The starting design was an antibody Fv set against a DUF2513 domain-containing protein from Bacillota, possibly a single domain of it.

Target sequence: MRLNPDCVRDTLLYLEEQLAINCKDNTFEFITLSQVTECMLIKYKNKYTEEDIWYTIYNLRQVHFIEGKFNDTGNHKMILCNIENITWNGHQFLETIRPNTIWEAVKNKAKQIGGISISGLSIISSSVIQGLASNPDFIQSIVDKMK

Starting Fv: VH: EVKLHQSGAELVNPGASVKISCKAPGYTYKFVTTEWVKQRPGHGLEWIGEIIPINGQTNYNEKFKDKATFTADTSSNTAYMQLSSLTSDDSAVYYCAKLILLYWGQGTTVTVSS VL: DIELTQSPSSMYASLGERVTITCKASQDIRKNLNWFQQKPGKSPKTLIYHSDILLDGVPSRFSGSGSGQDYSLIISSLEFEDMGIYYCLQWYKFPRTFGGGTKLELK

Here is the predicted structure of the unmutated complex.
């Protein structure tokens, strides 16, 4: 099954919006895998399949971009999945792909080199941002504004 | 769009059991829950619980955990709710629903004879 | 369990009138609230998802608003077909719970 990069980004954006800290007891609230799936199907008007969303959550967990209580027992099915937060590394990744223009560049590069994994997308997004910072025209435009 | 079709009305004796079906012909969400709701006149709507069809995981409202049992058959796109030890309080219309109650079945009326 | 208190429990309104139905939750439910309409002898029909999202095929005179504990369903100009019972539902925490309903009748 192939990872859907747009589903990865949209799932992280959704989780960022929905997850909260309970201020009374300093605990994270959680959302179940089935509820994430339902909400993503509704919000994106079936742009993503159920399988895309479940596979996205599985991969985000594998790279530790999300945290929570996970139980994969019972015939190797994902039985219990309570998502509590996006990790620090998950947030760093999301920030690199949040701008639409950067995201389109990342996807085009991923397609070009065949790097469709969360780790591959992360490496590509970091490289895209590094290229912008290394562009002489971009650096010169910042220098000119400082004058 | 999901179209949910439930089994027909039931007239049953006290102490018996009944099994209600909920089918999504031609299309189904097997990774998201099928939910069950009870409606009695004067008592509004009560959420009974839910089942994830693909793995059979259930989540029951504590009020109904000893009354209702959920099963699902993904090969037929059908979910089931069995109600046991029926009393007059179980006389109601029962609905199935999906996607956080966005899609509703037509309802199944259960009447427990006195 | 999270309690939802609907107000009013019933009301009469005239055609063309602006109608507001409220739903107050016993705790913050983070906009995880839907609105339903039920006509006599029919199953409920979902109007509003997630506090303020109007579902496809629902007339634009319906709208939802609210956050935290306080939510509203608004009908901007009442039509004859809008009579029925309106329910709110929270899906923030299990078990999911419904409001007691608001019966809307034509004056």
């Amino acid at each position: 099954m192939r990872l859907n990069p747009d589903c990865v980004r949209d799932t992280l954006l959704y989780l960022e919006e929905q997850l909260a800290i309970n201020c009374k007891d300093n605990t994270f609230e959680f959302i179940t895998l089935s509820q994430v799936t339902e909400c993503m199907l509704i919000k994106y008007k079936n742009k993503y399949t159920e399988e895309d969303i479940w596979y996205t959550i599985y991969n985000l967990r594998q790279v530790h971009f999300i945290e929570g209580k996970f139980n994969d027992t019972g015939n190797h099915k994902m039985i219990l999945c309570n998502i509590e937060n996006i990790t620090w590394n998950g947030h760093q990744f999301l920030e690199t792909i949040r701008p639409n223009t950067i995201w389109e560049a990342v996807k085009n590069k991923a397609k070009q080199i065949g790097g469709i994994s969360i780790s591959g997308l992360s490496i590509i997004s970091s490289s895209v941002i590094q290229g912008l910072a290394s562009n002489p025209d971009f650096i010169q435009s910042i220098v000119d504004k400082m004058k | 769009e999901v179209k949910l079709h439930q089994s027909g009305a039931e007239l049953v004796n006290p102490g018996a059991s009944v099994k209600i079906s909920c089918k999504a012909p031609g299309y189904t969400y097997k990774f998201v829950t099928t939910e069950w709701v009870k409606q009695r006149p004067g008592h509004g709507l009560e959420w009974i619980g839910e089942i994830i069809p693909i793995n059979g995981q259930t989540n029951y409202n504590e009020k109904f955990k000893d009354k209702a049992t959920f099963t699902a058959d993904t090969s037929s796109n059908t979910a089931y709710m069995q109600l046991s030890s029926l009393t007059s309080d179980d006389s109601a219309v029962y609905y199935c629903a999906k996607l956080i109650l966005l899609y509703w079945g037509q309802g199944t009326t259960v009447t427990v004879s006195s | 369990d999270i309690e939802l208190t609907q107000s009013p429990s019933s009301m009469y309104a005239s055609l063309g009138e602006r109608v507001t139905i409220t739903c107050k939750a016993s705790q913050d439910i983070r906009k995880n609230l839907n609105w339903f309409q039920q006509k006599p002898g029919k199953s409920p029909k979902t109007l509003i998802y997630h506090s303020d999202i109007l579902l496809d095929g629902v007339p634009s005179r319906f709208s939802g608003s609210g956050s935290g504990q306080d939510y509203s369903l608004i009908i901007s100009s009442l039509e004859f077909e809008d009579m029925g019972i309106y329910y709110c539902l929270q899906w923030y925490k299990f078990p999911r719970t419904f409001g007691g309903g608001t019966k809307l009748e034509l004056k």

The structures and the direction of every binding change were computed, and none was checked by experiment. Numbering is sequential along each chain. Antibody residues are labelled heavy or light, and unlabelled residues belong to the target.

The Fv straddled the target helix bearing Gln35, Glu38 and Ile42. Heavy CDR1 hydrogen-bonded to Glu38 and Glu50, largely through its backbone, while heavy CDR3 laid aliphatic side chains along the helix. Light CDR3 reached Gln35, Cys39 and Glu29. Each variant was built on the template, the best design up to that point.

## Variant 1: light Y92R

Light Tyr92, which rested against Glu29, was replaced by arginine. The result was a predicted gain, and Y92R entered the template. Light Arg92 formed a salt bridge with Glu29 and a hydrogen bond to the Gln18 backbone. A long cationic donor probably suited this acidic loop better than an aromatic ring.

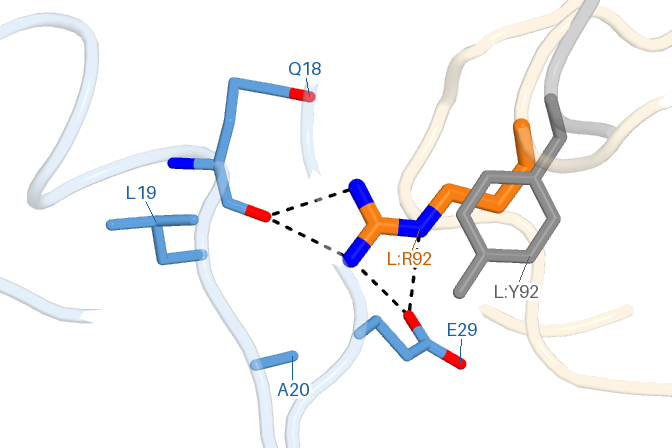
Light Y92R beside Gln18 and Glu29, with the old side chain gray, the new one orange and target residues blue. These views use one predicted model apiece and draw its polar contacts as dashes; the text counts only contacts that most of the models share.

## Variant 2: heavy F31Y

Heavy Phe31 lay against Glu50, Glu51 and Trp54, its backbone bonded to Glu50. Tyrosine was predicted to be tolerated, leaving the template unchanged. It kept the backbone bond and Trp54 contact and reached Leu33, but its hydroxyl gained no hydrogen bond to the target.

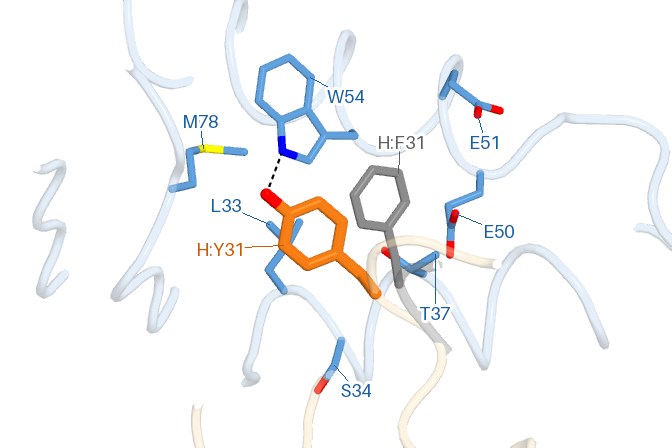
Heavy F31Y with Leu33, Glu50, Glu51 and Trp54.

## Variant 3: light Y49I

Light Tyr49, a framework residue touching Ile42, became isoleucine. This variant scored below the template. The Ile42 contact survived, but heavy Leu102 lost its own, and light Trp91 left Gln35. A short branched chain may have supported the surrounding packing less well than a broad ring.

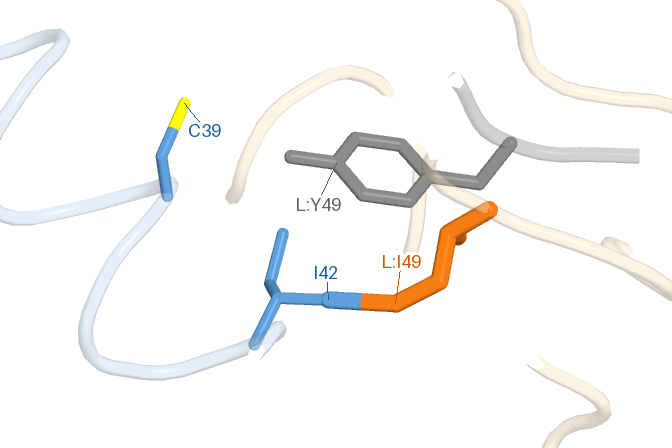
Light Y49I near Cys39 and Ile42.

## Variant 4: light Y49R

The same tyrosine over Ile42 was next exchanged for arginine, giving a poorer predicted binder. Light Arg49 still met Ile42, while hydrogen bonds from light His50 to Gln18 and light Arg96 to Gln35 disappeared. Both replacements suggested that the ring's shape mattered beyond simply reaching Ile42.

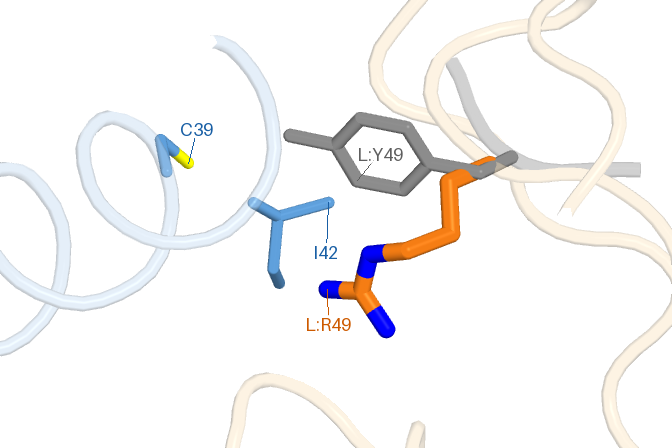
Light Y49R alongside Cys39 and Ile42.

## Variant 5: heavy V32K

Heavy Val32 touched Glu38 and bonded to Glu50 through its backbone. Lysine here was expected to reduce affinity. It formed a salt bridge with Glu50, but its own backbone bond and that of heavy Phe31 were lost, as was the Glu38 contact. Accommodating the long chain probably cost more than the charge pair returned.

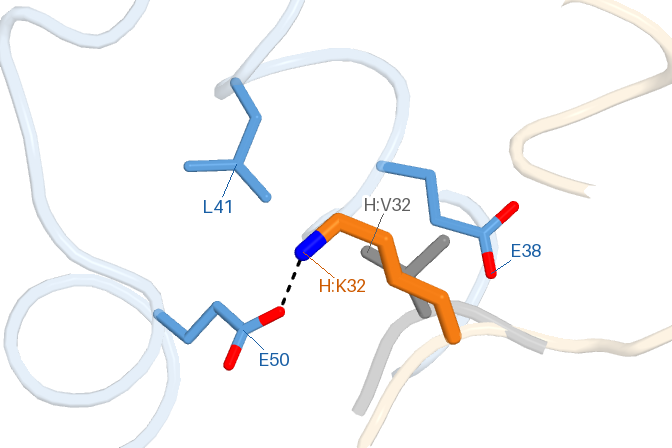
Heavy V32K among Glu38, Leu41 and Glu50.

## Variant 6: heavy K30L

Leucine replaced heavy Lys30, whose backbone bonded to Glu50. Predicted binding was essentially unchanged, and the template stood. The bond persisted, consistent with a contact that did not require the lysine side chain.

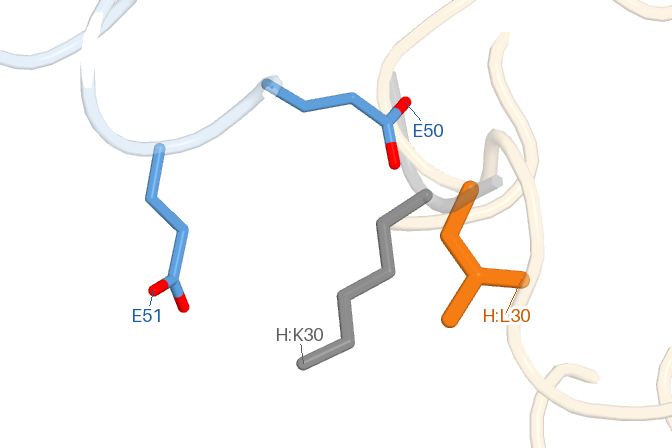
Heavy K30L beside Glu50 and Glu51.

## Variant 7: heavy K30R, light K93G and F94Y

Heavy Lys30 supplied its backbone bond to Glu50, light Lys93 formed a salt bridge with Glu29, and light Phe94 grazed Thr32 and Gln35. Together the substitutions gave a predicted loss. Heavy Arg30 added a salt bridge to Glu51, but neither new light residue held a steady contact. Losing the Glu29 pairing was a plausible cause, though it was not isolated.

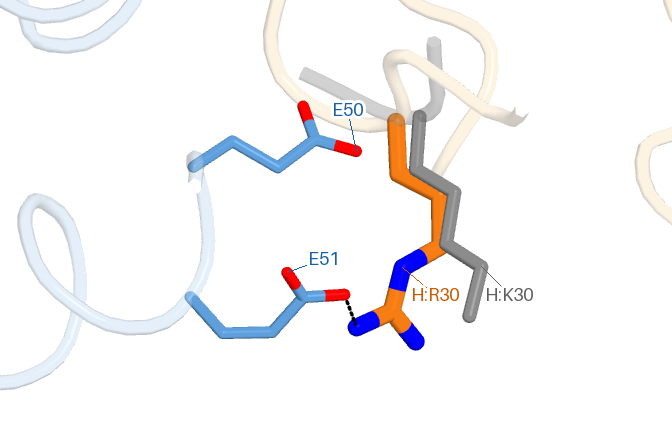
Heavy K30R with Glu50 and Glu51.

## Variant 8: heavy F31Y, V32T and L102A

Heavy Phe31 contacted Glu50, Glu51 and Trp54, heavy Val32 met Glu38 and Glu50, and heavy Leu102 leaned on Ile42. The combination was predicted to be advantageous and became the template.

Heavy Tyr31 retained Glu50 and Trp54, heavy Thr32 kept only Glu38, and heavy Ala102 scarcely reached Ile42. Elsewhere, heavy Ile100 met Gln35, light His50 switched its hydrogen bond from Gln18 to Tyr14, and an unfavorable approach between heavy Glu50 and target Glu38 disappeared. The Fv may have settled differently on the helix. F31Y alone had been neutral, but no single substitution could be credited.

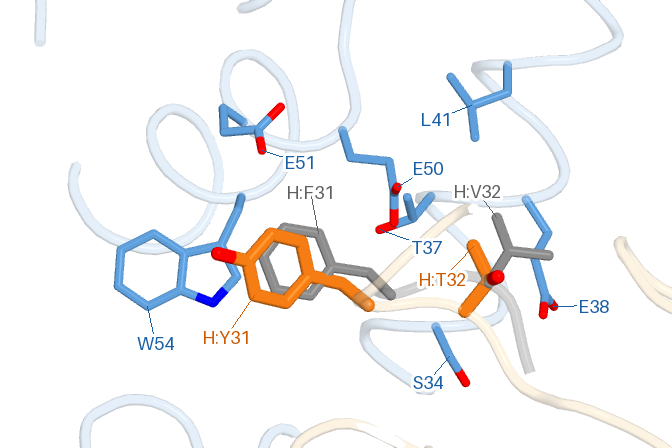
Heavy F31Y and V32T near Glu38, Glu50 and Trp54.

## Variant 9: light W91Y

Light Trp91, which covered Gln35 and Cys39, was changed to tyrosine. The variant scored below the new template. The smaller ring only brushed those residues, and light His50 moved from Tyr14 to Glu17. The larger indole was probably needed to fill this space.

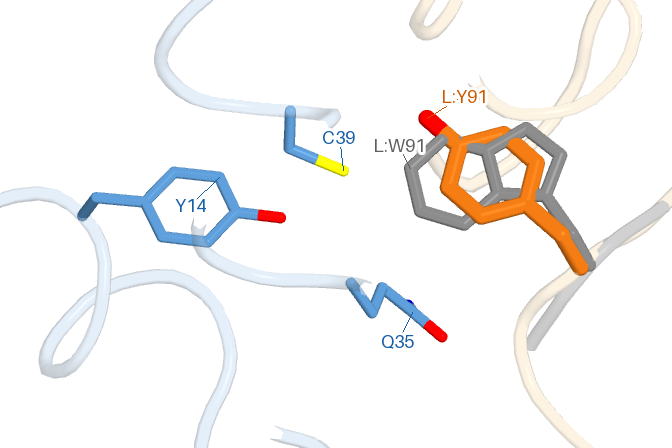
Light W91Y with Tyr14, Gln35 and Cys39.

## Variant 10: heavy N55F and L101Y, light W91Y

Heavy Asn55 skimmed Ile79, heavy Leu101 had no steady partner, and light Trp91 sat over Gln35 and Cys39. Changing all three was predicted to be damaging. Heavy Phe55 settled against Ile79 and heavy Tyr101 remained unengaged. Light Tyr91 again made only marginal contact, so W91Y was the likeliest cause.

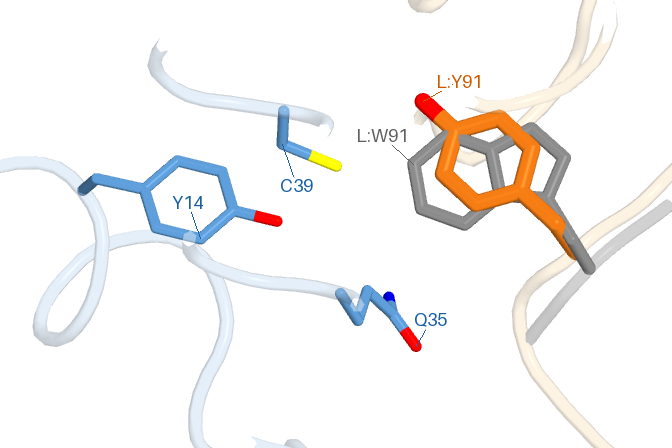
Light W91Y in the triple variant, near Tyr14, Gln35 and Cys39.

## Variant 11: heavy T28K and T33I, light L54M

Heavy Thr33 bonded to Glu38 through both backbone and hydroxyl, whereas heavy Thr28 and light Leu54 only grazed Glu50 and Lys45, respectively. The variant was a poorer predicted binder. Heavy Ile33 touched Ser34 and Glu38 but kept only the backbone bond, heavy Lys28 found no partner, and light Met54 remained marginal. Heavy Lys30 and Tyr31 also lost their bonds to Glu50, suggesting that the loop's anchoring had suffered.

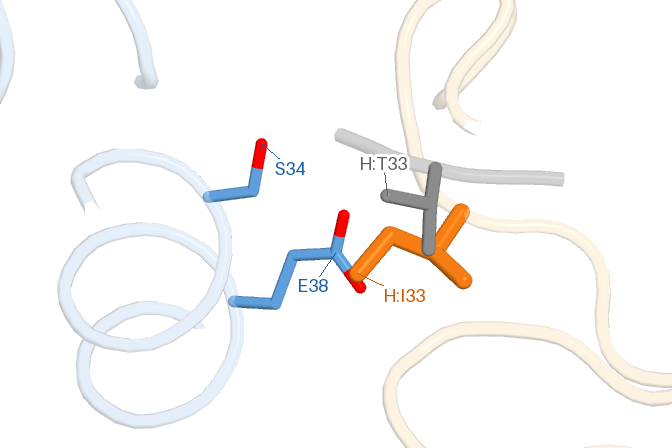
Heavy T33I beside Ser34 and Glu38.

## Variant 12: heavy N55F and Q57N, light S51A

Heavy Asn55 and Gln57 lay at the fringe of Ile79, the latter also near Leu80, and light Ser51 had no steady contact. The variant scored level with the template and was not adopted. Heavy Phe55 met Ile79, heavy Asn57 bonded to its backbone, and light Ala51 stayed unengaged. These peripheral contacts apparently added little.

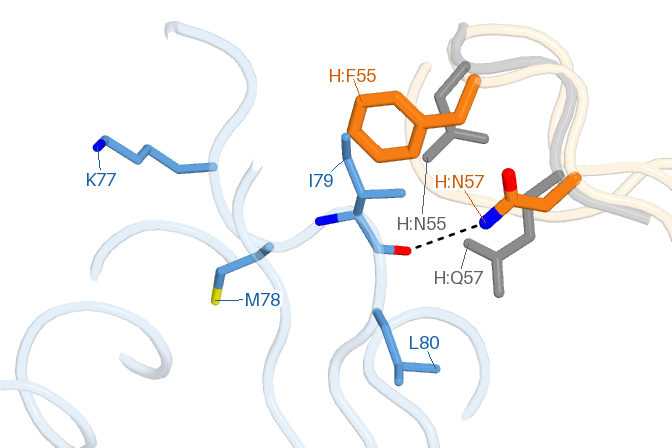
Heavy Q57N and N55F near Met78, Ile79 and Leu80.

## Variant 13: heavy T33N and I52Q, light I53D

Heavy Thr33 bonded to Glu38, heavy Ile52 brushed Ser34, and light Ile53 rested on Lys43. A predicted loss followed their replacement. Heavy Asn33 kept the backbone bond but turned its side chain to Ser34, and heavy Gln52 remained marginal. Light Asp53 lost Lys43 despite their opposite charges. Either forfeited contact could have contributed.

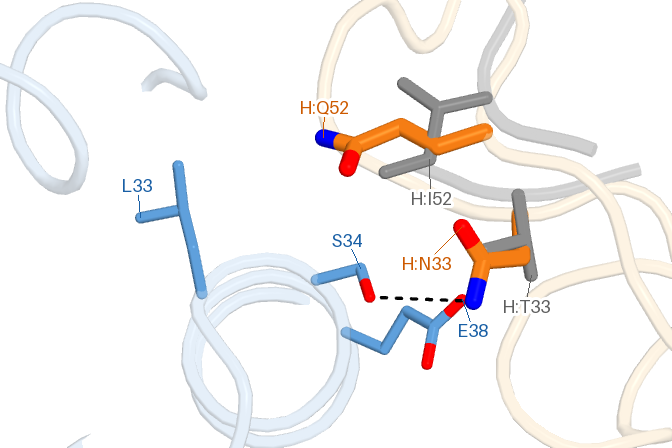
Heavy T33N and I52Q with Leu33, Ser34 and Glu38.

## Variant 14: heavy N55F

Heavy Asn55, at the edge of Ile79, became phenylalanine on its own. The substitution was predicted to be tolerated, and the template was retained. The ring again lay against Ile79, perhaps too exposed there to add much.

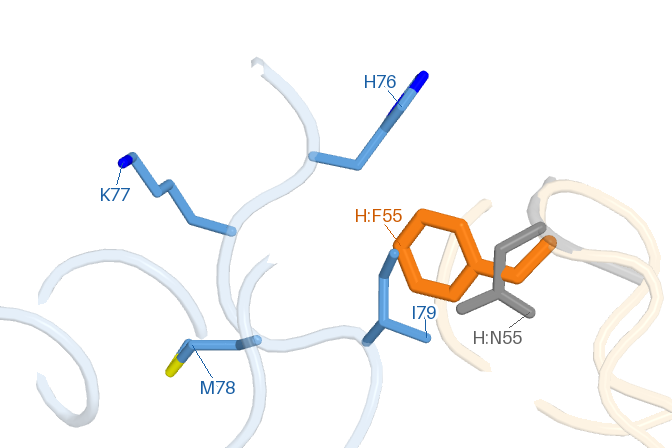
Heavy N55F near Lys77, Met78 and Ile79.

## Variant 15: heavy Y29F

Heavy Tyr29 lay against Leu41 and Glu50. Removing its hydroxyl was expected to reduce affinity. Heavy Phe29 left Leu41 and only skimmed Glu50, heavy Lys30 lost its backbone bond, and heavy Glu35 approached the like-charged Glu38. The hydroxyl, bonded to Asn46 in the starting design, may have helped position the loop.

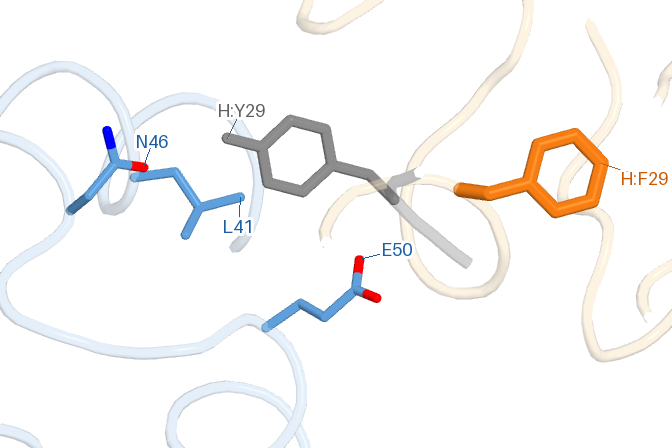
Heavy Y29F among Leu41, Asn46 and Glu50.

## Variant 16: heavy T32D and Y103W, light K93G

Heavy Thr32 touched Glu38, heavy Tyr103 touched Ile42, and light Lys93 paired with Glu29. This variant scored far below the template. Heavy Asp32 placed a negative charge close to both Glu38 and Glu50, while heavy Trp103 and light Gly93 made no lasting contact. Repulsion probably compounded the lost interactions, though their shares could not be separated.

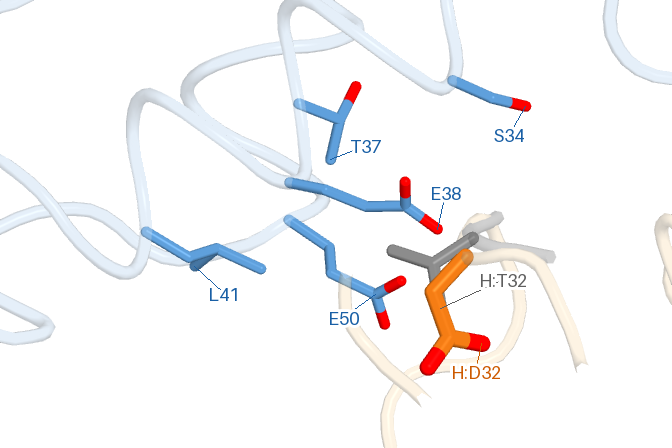
Heavy T32D with Glu38 and Glu50.

## Variant 17: heavy K30H, light R30S and L55W

Heavy Lys30 bonded to Glu50 by its backbone, light Arg30 engaged Glu17, Gln18 and Ala20, and light Leu55 met Ile42. The set was predicted to be damaging. Heavy His30 and light Trp55 preserved the old contacts, but light Ser30 kept only a backbone bond to Gln18, and heavy Ile100 left Gln35. Loss of the arginine's reach was a likely, though unisolated, cause.

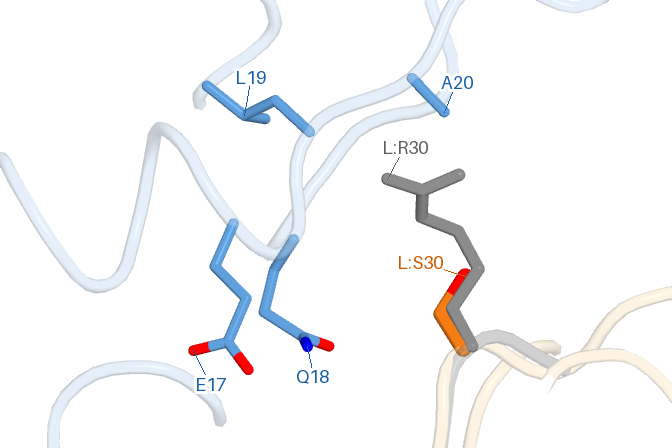
Light R30S beside Glu17, Gln18 and Ala20.

## The resulting design

Variant 8 was the best overall, carrying light Y92R and heavy F31Y, V32T and L102A. It was a far better predicted binder than the start, with a confidently modelled interface.

Final Fv: VH: EVKLHQSGAELVNPGASVKISCKAPGYTYKYTTTEWVKQRPGHGLEWIGEIIPINGQTNYNEKFKDKATFTADTSSNTAYMQLSSLTSDDSAVYYCAKLILAYWGQGTTVTVSS VL: DIELTQSPSSMYASLGERVTITCKASQDIRKNLNWFQQKPGKSPKTLIYHSDILLDGVPSRFSGSGSGQDYSLIISSLEFEDMGIYYCLQWRKFPRTFGGGTKLELK

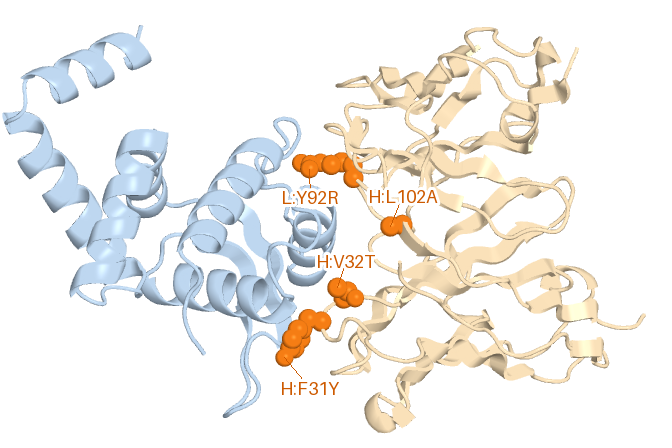
The final complex, with the target pale blue, the Fv pale orange and side chains differing from the start as orange spheres.

## What the predictions favored

Around Glu38 and Glu50, the predictions favored an undisturbed heavy CDR1: tyrosine at 29, an aromatic ring at 31, a small uncharged residue at 32 and, on less direct evidence, threonine at 33. Along Gln35, Cys39 and Ile42, they favored the broad rings of light Trp91 and Tyr49. Near Glu29 and Gln18, they favored long cationic donors, most clearly light Arg92 and probably light Lys93 and Arg30.

Extra contact with Ile79 brought no predicted benefit. The changes to avoid were shrinking or removing those rings, placing either charge at heavy 32, and gaining a salt bridge at the expense of the backbone bonds to Glu50.